The binder covered a surface of the phosphohistidine phosphatase SixA, from Neisseriaceae, made up of an exposed strand edge and the helices and loops around it. All structures and outcomes described here came from computation and remain plausible predictions that no experiment has checked.

Target sequence: MDLILWRHAEAEDSRNDMARRLTIKGQQQAKSSAQWLHQHLPNNFQVFCSEAVRAQQTAEFLKQPLTINKLLNPNSHPLNLATFLQQQNAASSTQIWVGHQPWIGQFCAYLLNGIWLPQQFWSVKKSAFWWFDVRFYQQRHQARLKVVLAPAALK

Starting sequence of the 66-residue minibinder: MEDLLPLVGRRADDLLDMEAVIVDAEAVPEGGRRYLIMRVEHEGRTYRVKADAISLTILDIREIPQ

A model of the two together, with the target as the first chain:
């Protein structure tokens, strides 16, 4: 399966964390990432995003139906995401997960290494995405990273 | 044109701060350790980057022909 892990774009500061909206810069970041994704994704893909407004606003630039999934929320644990990924085992599927640091960088490291190491993570930039090819052998995964892009690289 | 060779000894995610694109990566076992082998594109040049898969420390960077 193809799995794209996409960190939400820049958001405004607010006391209500889950309601923080994208900045003007964040909107441009998300638009740039979404345009690149549209040029390289198949026509048929699923989009999952966190309940946080900033994640939903980021994902909306794909102009596809969104499935809200609380497992993608800011305080999620990567091992719960590993379980969810195994349940999605479909060799021809393409999925985009829009989420947050630190779990998104921790999950990137988990996918690449094949093992969970609690202190290992990648520094995923705002609106950056990591595109994996993920294959399963029973209850084990093998992941290959196909591309990492951040909005700054999309000029 | 900046090259990536000065990043040896730094964390692999510093490649992204240089606006480099990782276009392939795989963790491979060797001699009881795991290494992250990456193909990286930056300013029209292609590099092979080897990092420790645990610490993400860049161990070697080599420019490769296209």
């Amino acid at each position: 399966m193809d799995l794209i892990l996409w960190r939400h774009a820049e958001a405004e500061d607010s006391r209500n964390d889950m309601a923080r909206r994208l900045t003007i810069k964040g909107q441009q970041q998300a638009k740039s990432s979404a345009q690149w994704l549209h040029q390289h994704l198949p026509n048929n893909f699923q989009v999952f995003c966190s309940e946080a407004v900033r994640a939903q606003q980021t994902a909306e630039f794909l102009k596809q139906p969104l499935t809200i999934n609380k497992l993608l929320n800011p305080n999620s644990h990567p091992l719960n995401l590993a379980t969810f990924l195994q349940q999605q085992n479909a060799a021809s599927s393409t999925q985009i997960w829009v989420g947050h640091q630190p779990w998104i960088g921790q999950f990137c490291a988990y996918l690449l290494n094949g093992i969970w190491l609690p202190q290992q993570f990648w520094s995923v930039k705002k609106s950056a995405f990591w595109w994996f090819d993920v294959r399963f052998y029973q209850q084990r995964h093998q992941a290959r990273l196909k591309v990492v892009l951040a909005p700054a690289a999309l000029k | 044109m900046e090259d990536l060779l000065p990043l040896v000894g730094r964390r692999a995610d510093d490649l992204l701060d240089m606006e480099a694109v990782i276009v392939d990566a795989e963790a491979v076992p060797e001699g009881g350790r795991r290494y992250l082998i990456m193909r990286v594109e930056h300013e029209g040049r292609t590099y092979r980057v080897k990092a420790d898969a645990i610490s993400l420390t860049i161990l070697d960077i080599r420019e490769i022909p296209q």

The binder's first strand paired with the target's backbone at L145 and V148, while its helix and other strands gathered around target W122. Acidic binder residues met target K125 and R144. Each trial made one mutation in the working design, the best found up to that point, and was judged against it.

The first trial, A27L, enlarged a first-strand alanine that grazed target L112 and N113. The mutation was expected to reduce affinity and was dropped. The binder could no longer be placed with confidence, so no contacts were available to explain the result.

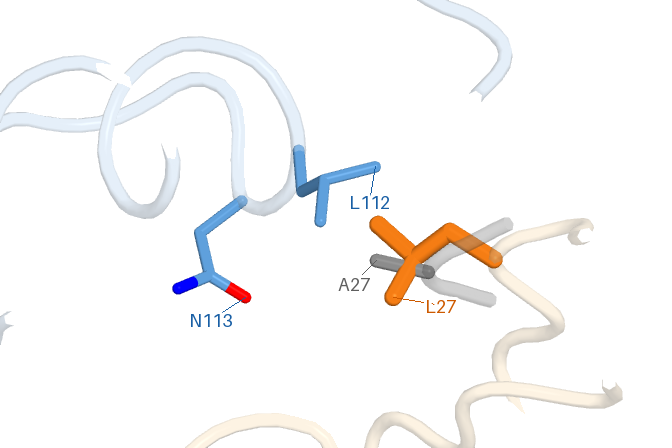
A27L is shown beside target L112 and N113, with the old side chain gray, the new one orange and target residues blue. These views use one predicted model apiece and draw its polar contacts as dashes; the text goes by what most predictions agree on, which may be fewer bonds.

In the binder's second strand, L36Y replaced a leucine resting against target L112 and W122. This was expected to enhance affinity greatly, and it entered the working design. Tyrosine kept both contacts while also packing against and hydrogen bonding to target N113. Serving nonpolar and polar neighbours at once probably outweighed two losses: binder A53's backbone bond to N113 and binder I54's contact with target L117.

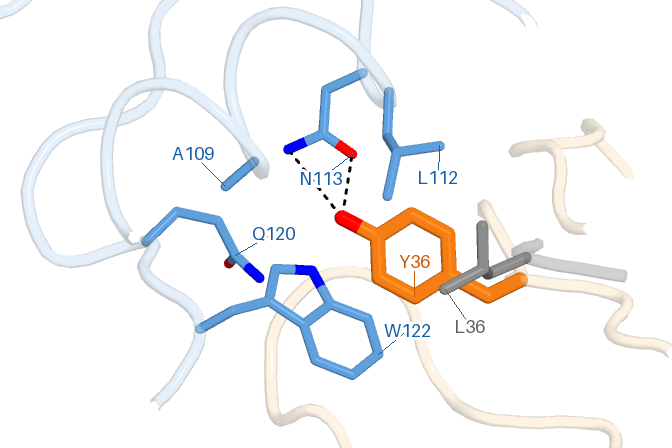
L36Y is shown among target A109, L112, N113, Q120 and W122.

Further along that strand, M38V shortened a methionine that lightly touched target W122. Reduced affinity was expected, so methionine stayed. Valine made no lasting target contact, and the backbone bond between binder A25 and target L145 disappeared. The short, branched side chain may have lacked reach and disturbed the sheet.

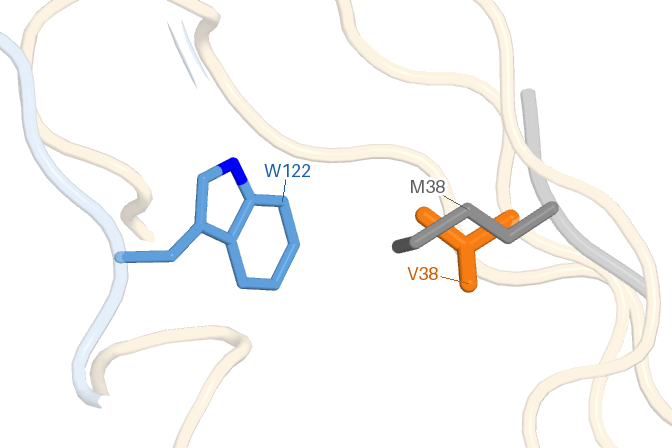
M38V is shown near target W122.

I54L moved the branch point of a binder loop residue that only brushed target Q120. Expected affinity was essentially unchanged, and isoleucine remained. Leucine lay against Q120 and bonded to it through its backbone, but these contacts apparently added little.

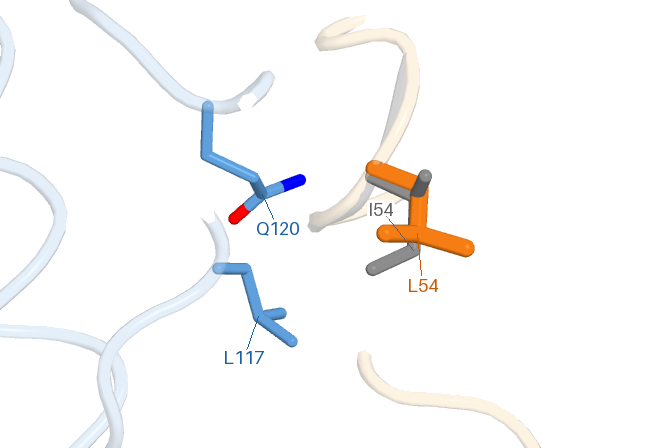
I54L is shown with target L117 and Q120.

I54Y put an aromatic ring in place of the same isoleucine near target Q120. It too was expected to leave affinity about level and was not adopted. Tyrosine reached target L117 as well as Q120 and made the backbone bond, suggesting that extra contact here was worth little.

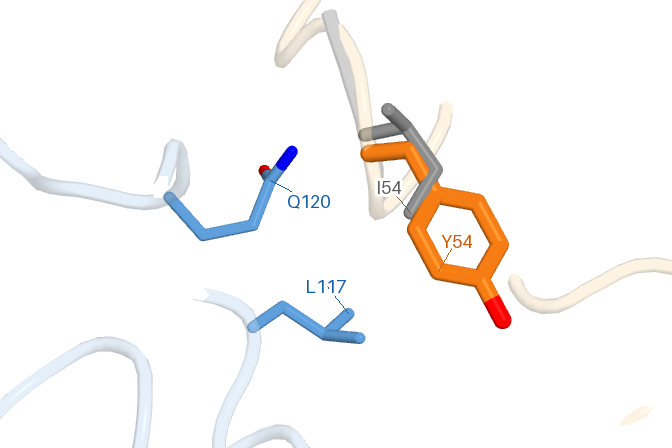
I54Y is shown with target L117 and Q120.

I22F changed a first-strand residue that both packed against target V148 and paired with its backbone. The mutation was expected to reduce affinity and was set aside. Phenylalanine preserved those interactions and also reached target W122 and W130. The contacts alone did not explain the loss, although the ring may have crowded the paired strands.

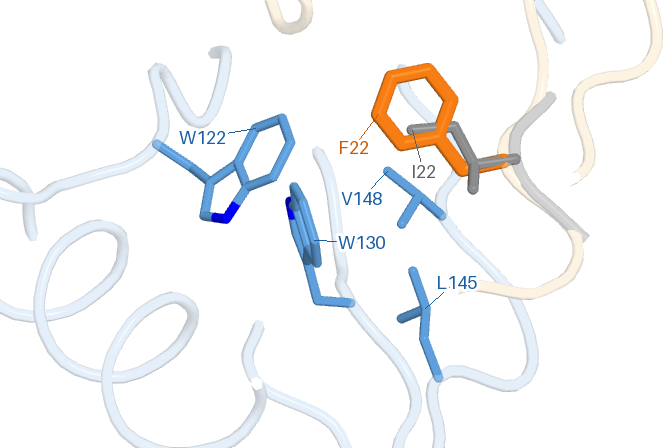
I22F is shown among target W122, W130, L145 and V148.

Y36S exchanged the binder tyrosine, with its packing on target L112, N113 and W122 and its bond to N113, for serine. A large reduction in affinity was expected, and tyrosine was retained. Serine merely skimmed L112, probably being too short to cover the patch or deliver its hydroxyl to N113.

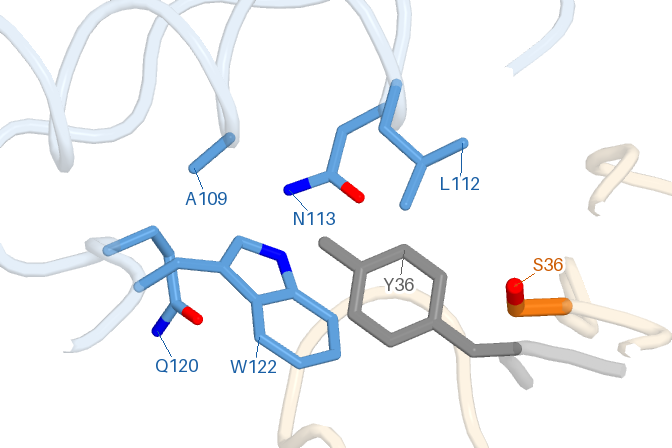
Y36S is shown among target A109, L112, N113, Q120 and W122.

On the first strand, D24Q neutralized an aspartate that formed a salt bridge with target R144. Affinity was expected to stay much the same, and the working design stood. Glutamine only grazed target L145, and binder A25 lost its backbone bond to that residue. The salt bridge may have been worth little, as is common where water competes for charges.

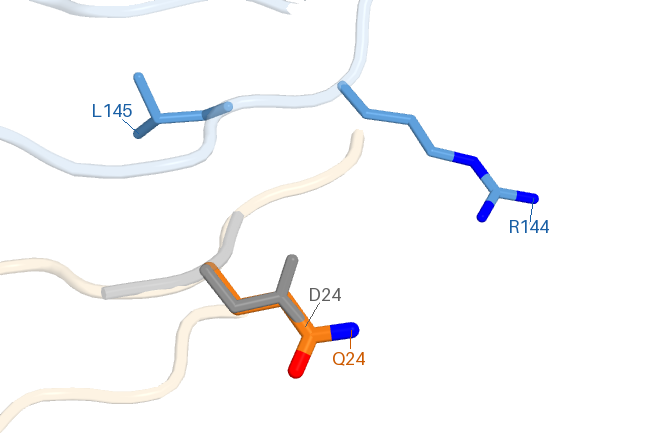
D24Q is shown beside target R144 and L145.

Y36Q substituted a flexible amide for the binder ring that lay against target L112, N113 and W122. It was expected to reduce affinity and was not kept. Glutamine still hydrogen bonded to N113 but lost the packing, and binder A25's backbone bond to target L145 went too. The polar contact alone seemed insufficient.

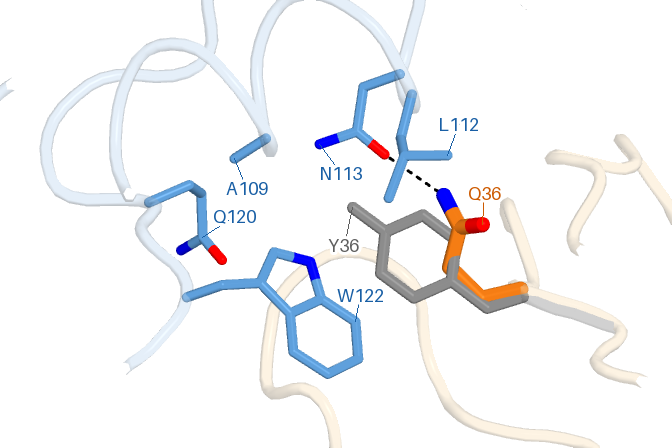
Y36Q is shown among target A109, L112, N113, Q120 and W122.

Y36F removed just the hydroxyl through which the binder tyrosine bonded to target N113. Expected affinity fell sharply, leaving tyrosine in place. Phenylalanine still packed against target L112, N113 and W122, which pointed to the hydrogen bond as a major part of tyrosine's value. Covering an amide without offering it a partner may also have carried a cost.

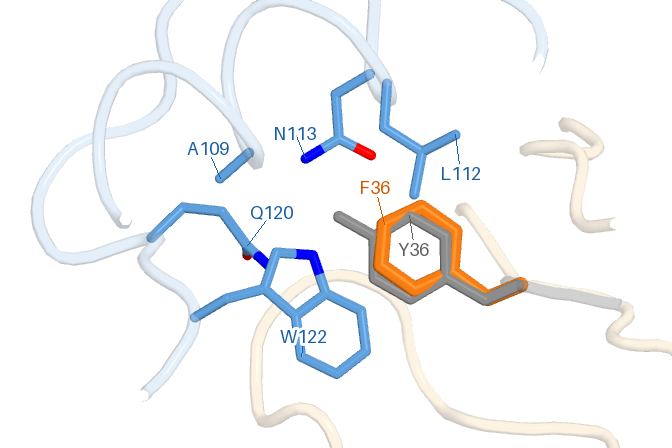
Y36F is shown among target A109, L112, N113, Q120 and W122.

D24P placed proline in the binder's first strand, at the aspartate paired with target R144. This was expected to reduce affinity severely and was discarded. No reliable binding arrangement emerged. Because glutamine had been tolerated, the likely cause lay in the backbone: proline lacks an amide hydrogen and fits poorly into regular strands.

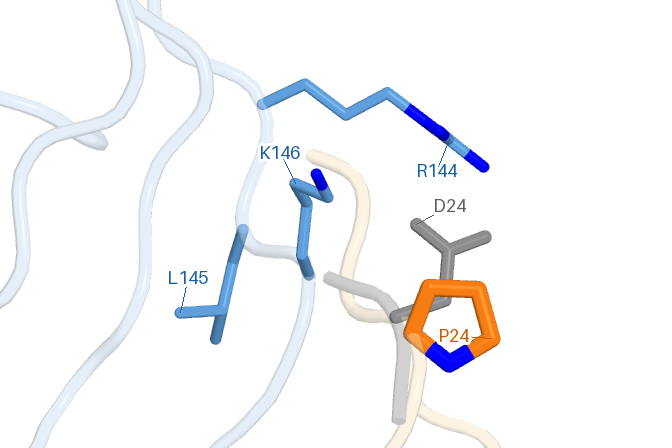
D24P is shown beside target R144, L145 and K146.

With D24S, a small neutral residue replaced the same partner of target R144. No appreciable change in affinity was expected, and aspartate stayed. Serine made only glancing contact with target L145, and binder Y36 stopped packing on target N113. The salt bridge again appeared dispensable.

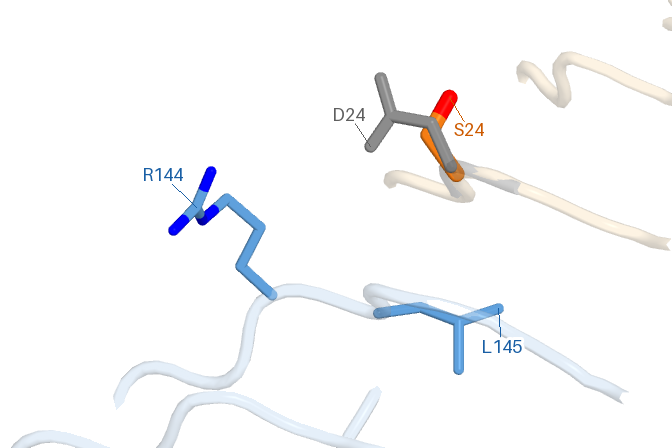
D24S is shown beside target R144 and L145.

A25G removed the methyl group from a first-strand alanine that packed on target L145 and bonded to its backbone. A large enhancement of affinity was expected, and glycine joined Y36 in the working design. The backbone bond survived while the packing vanished, so the contacts did not account for the gain. Glycine may have relieved crowding or let the strands settle together more comfortably.

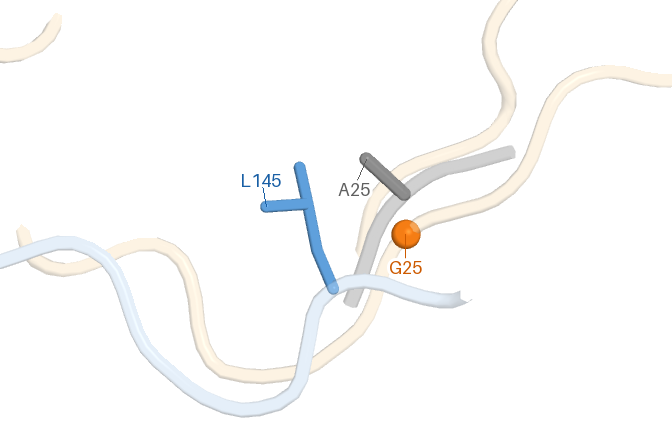
A25G is shown beside target L145.

In the binder's helix, L16Q put a polar side chain where leucine rested on target V148. The mutation was expected to reduce affinity, and leucine was kept. Glutamine instead bonded to the backbone of target S123 and lay against target K125. Binder R11 lost its bond to target F121, and binder D13 its packing on target W122. The new contacts probably could not repay these losses and that of the hydrophobic contact.

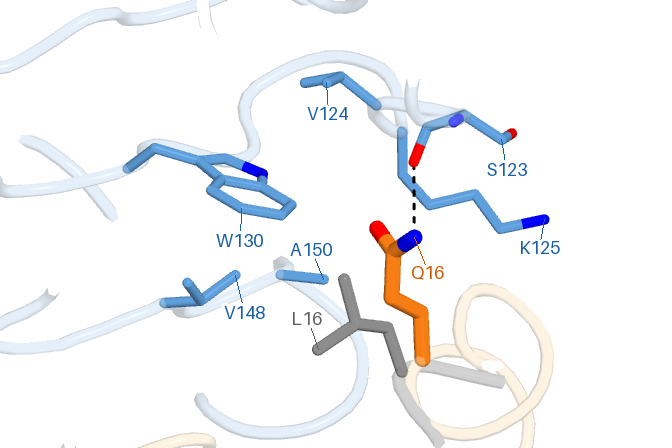
L16Q is shown among target S123, V124, K125, W130, V148 and A150.

E26W replaced the first-strand glutamate that also formed a salt bridge with target R144. Expected affinity hardly moved, and the mutation was not carried forward. Tryptophan packed against the arginine, perhaps trading the charge pair for a contact of similar worth.

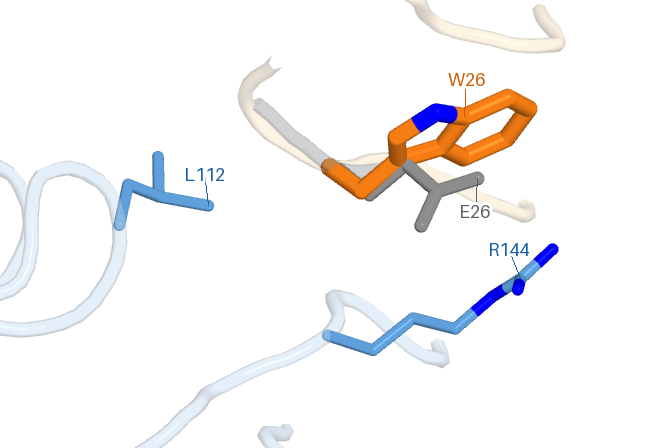
E26W is shown with target L112 and R144.

S55T added a methyl group to a binder loop serine in faint contact with target Q120. The trial was expected to have little effect on affinity, so serine remained. Threonine held no steady contact with the target, consistent with a position at the margin of the interface.

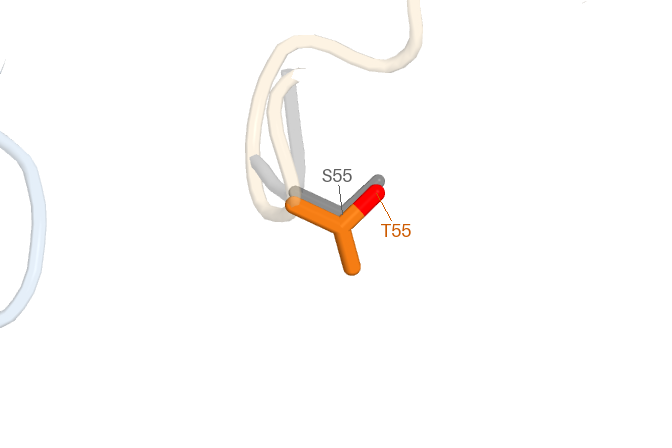
S55T is shown with no target residue near enough to draw.

E19I made a binder loop position hydrophobic, where glutamate had packed on target A152 and formed a salt bridge with target K155. It was expected to reduce affinity greatly and was rejected. Isoleucine touched target A153 instead, a small nonpolar contact that probably could not replace the charge pairing and original packing.

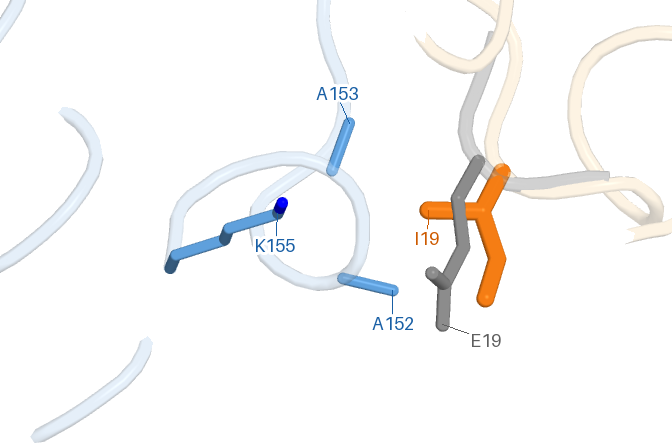
E19I is shown beside target A152, A153 and K155.

The best design carried L36Y and A25G. Its interface was predicted with confidence, and its expected affinity was far above that of the start.

Final sequence: MEDLLPLVGRRADDLLDMEAVIVDGEAVPEGGRRYYIMRVEHEGRTYRVKADAISLTILDIREIPQ

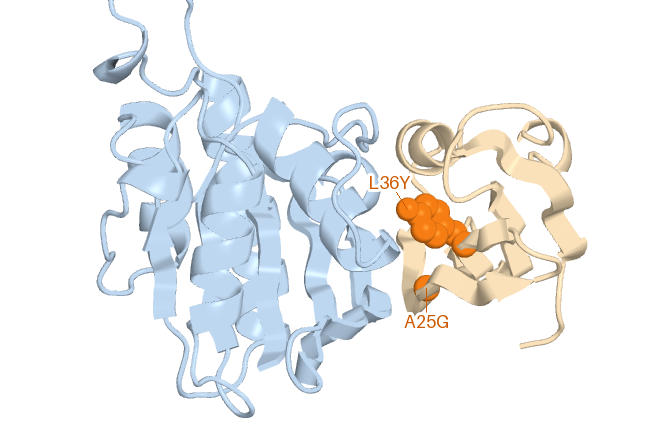
The final complex is shown with the target pale blue, the binder pale orange and the changes L36Y and A25G as orange spheres.

Taken together, the predictions favored a binder strand paired with target V148 and L145, carrying isoleucine rather than phenylalanine at position 22 and glycine at 25. At binder position 36 they favored tyrosine, whose ring covered target L112 and W122 while its hydroxyl bonded to N113; neither feature sufficed alone. They also favored hydrophobic binder residues L16 and M38 against target V148 and W122, respectively, and an acidic E19 facing target K155.

Binder positions 24, 26, 54 and 55 allowed some variation without gain, so neither a salt bridge nor an added contact was necessarily valuable. The changes to avoid, by these predictions, were proline in the pairing strand, more bulk at 22 or 27, a shorter branched residue at 38, a polar one at 16 and a hydrophobic one at 19.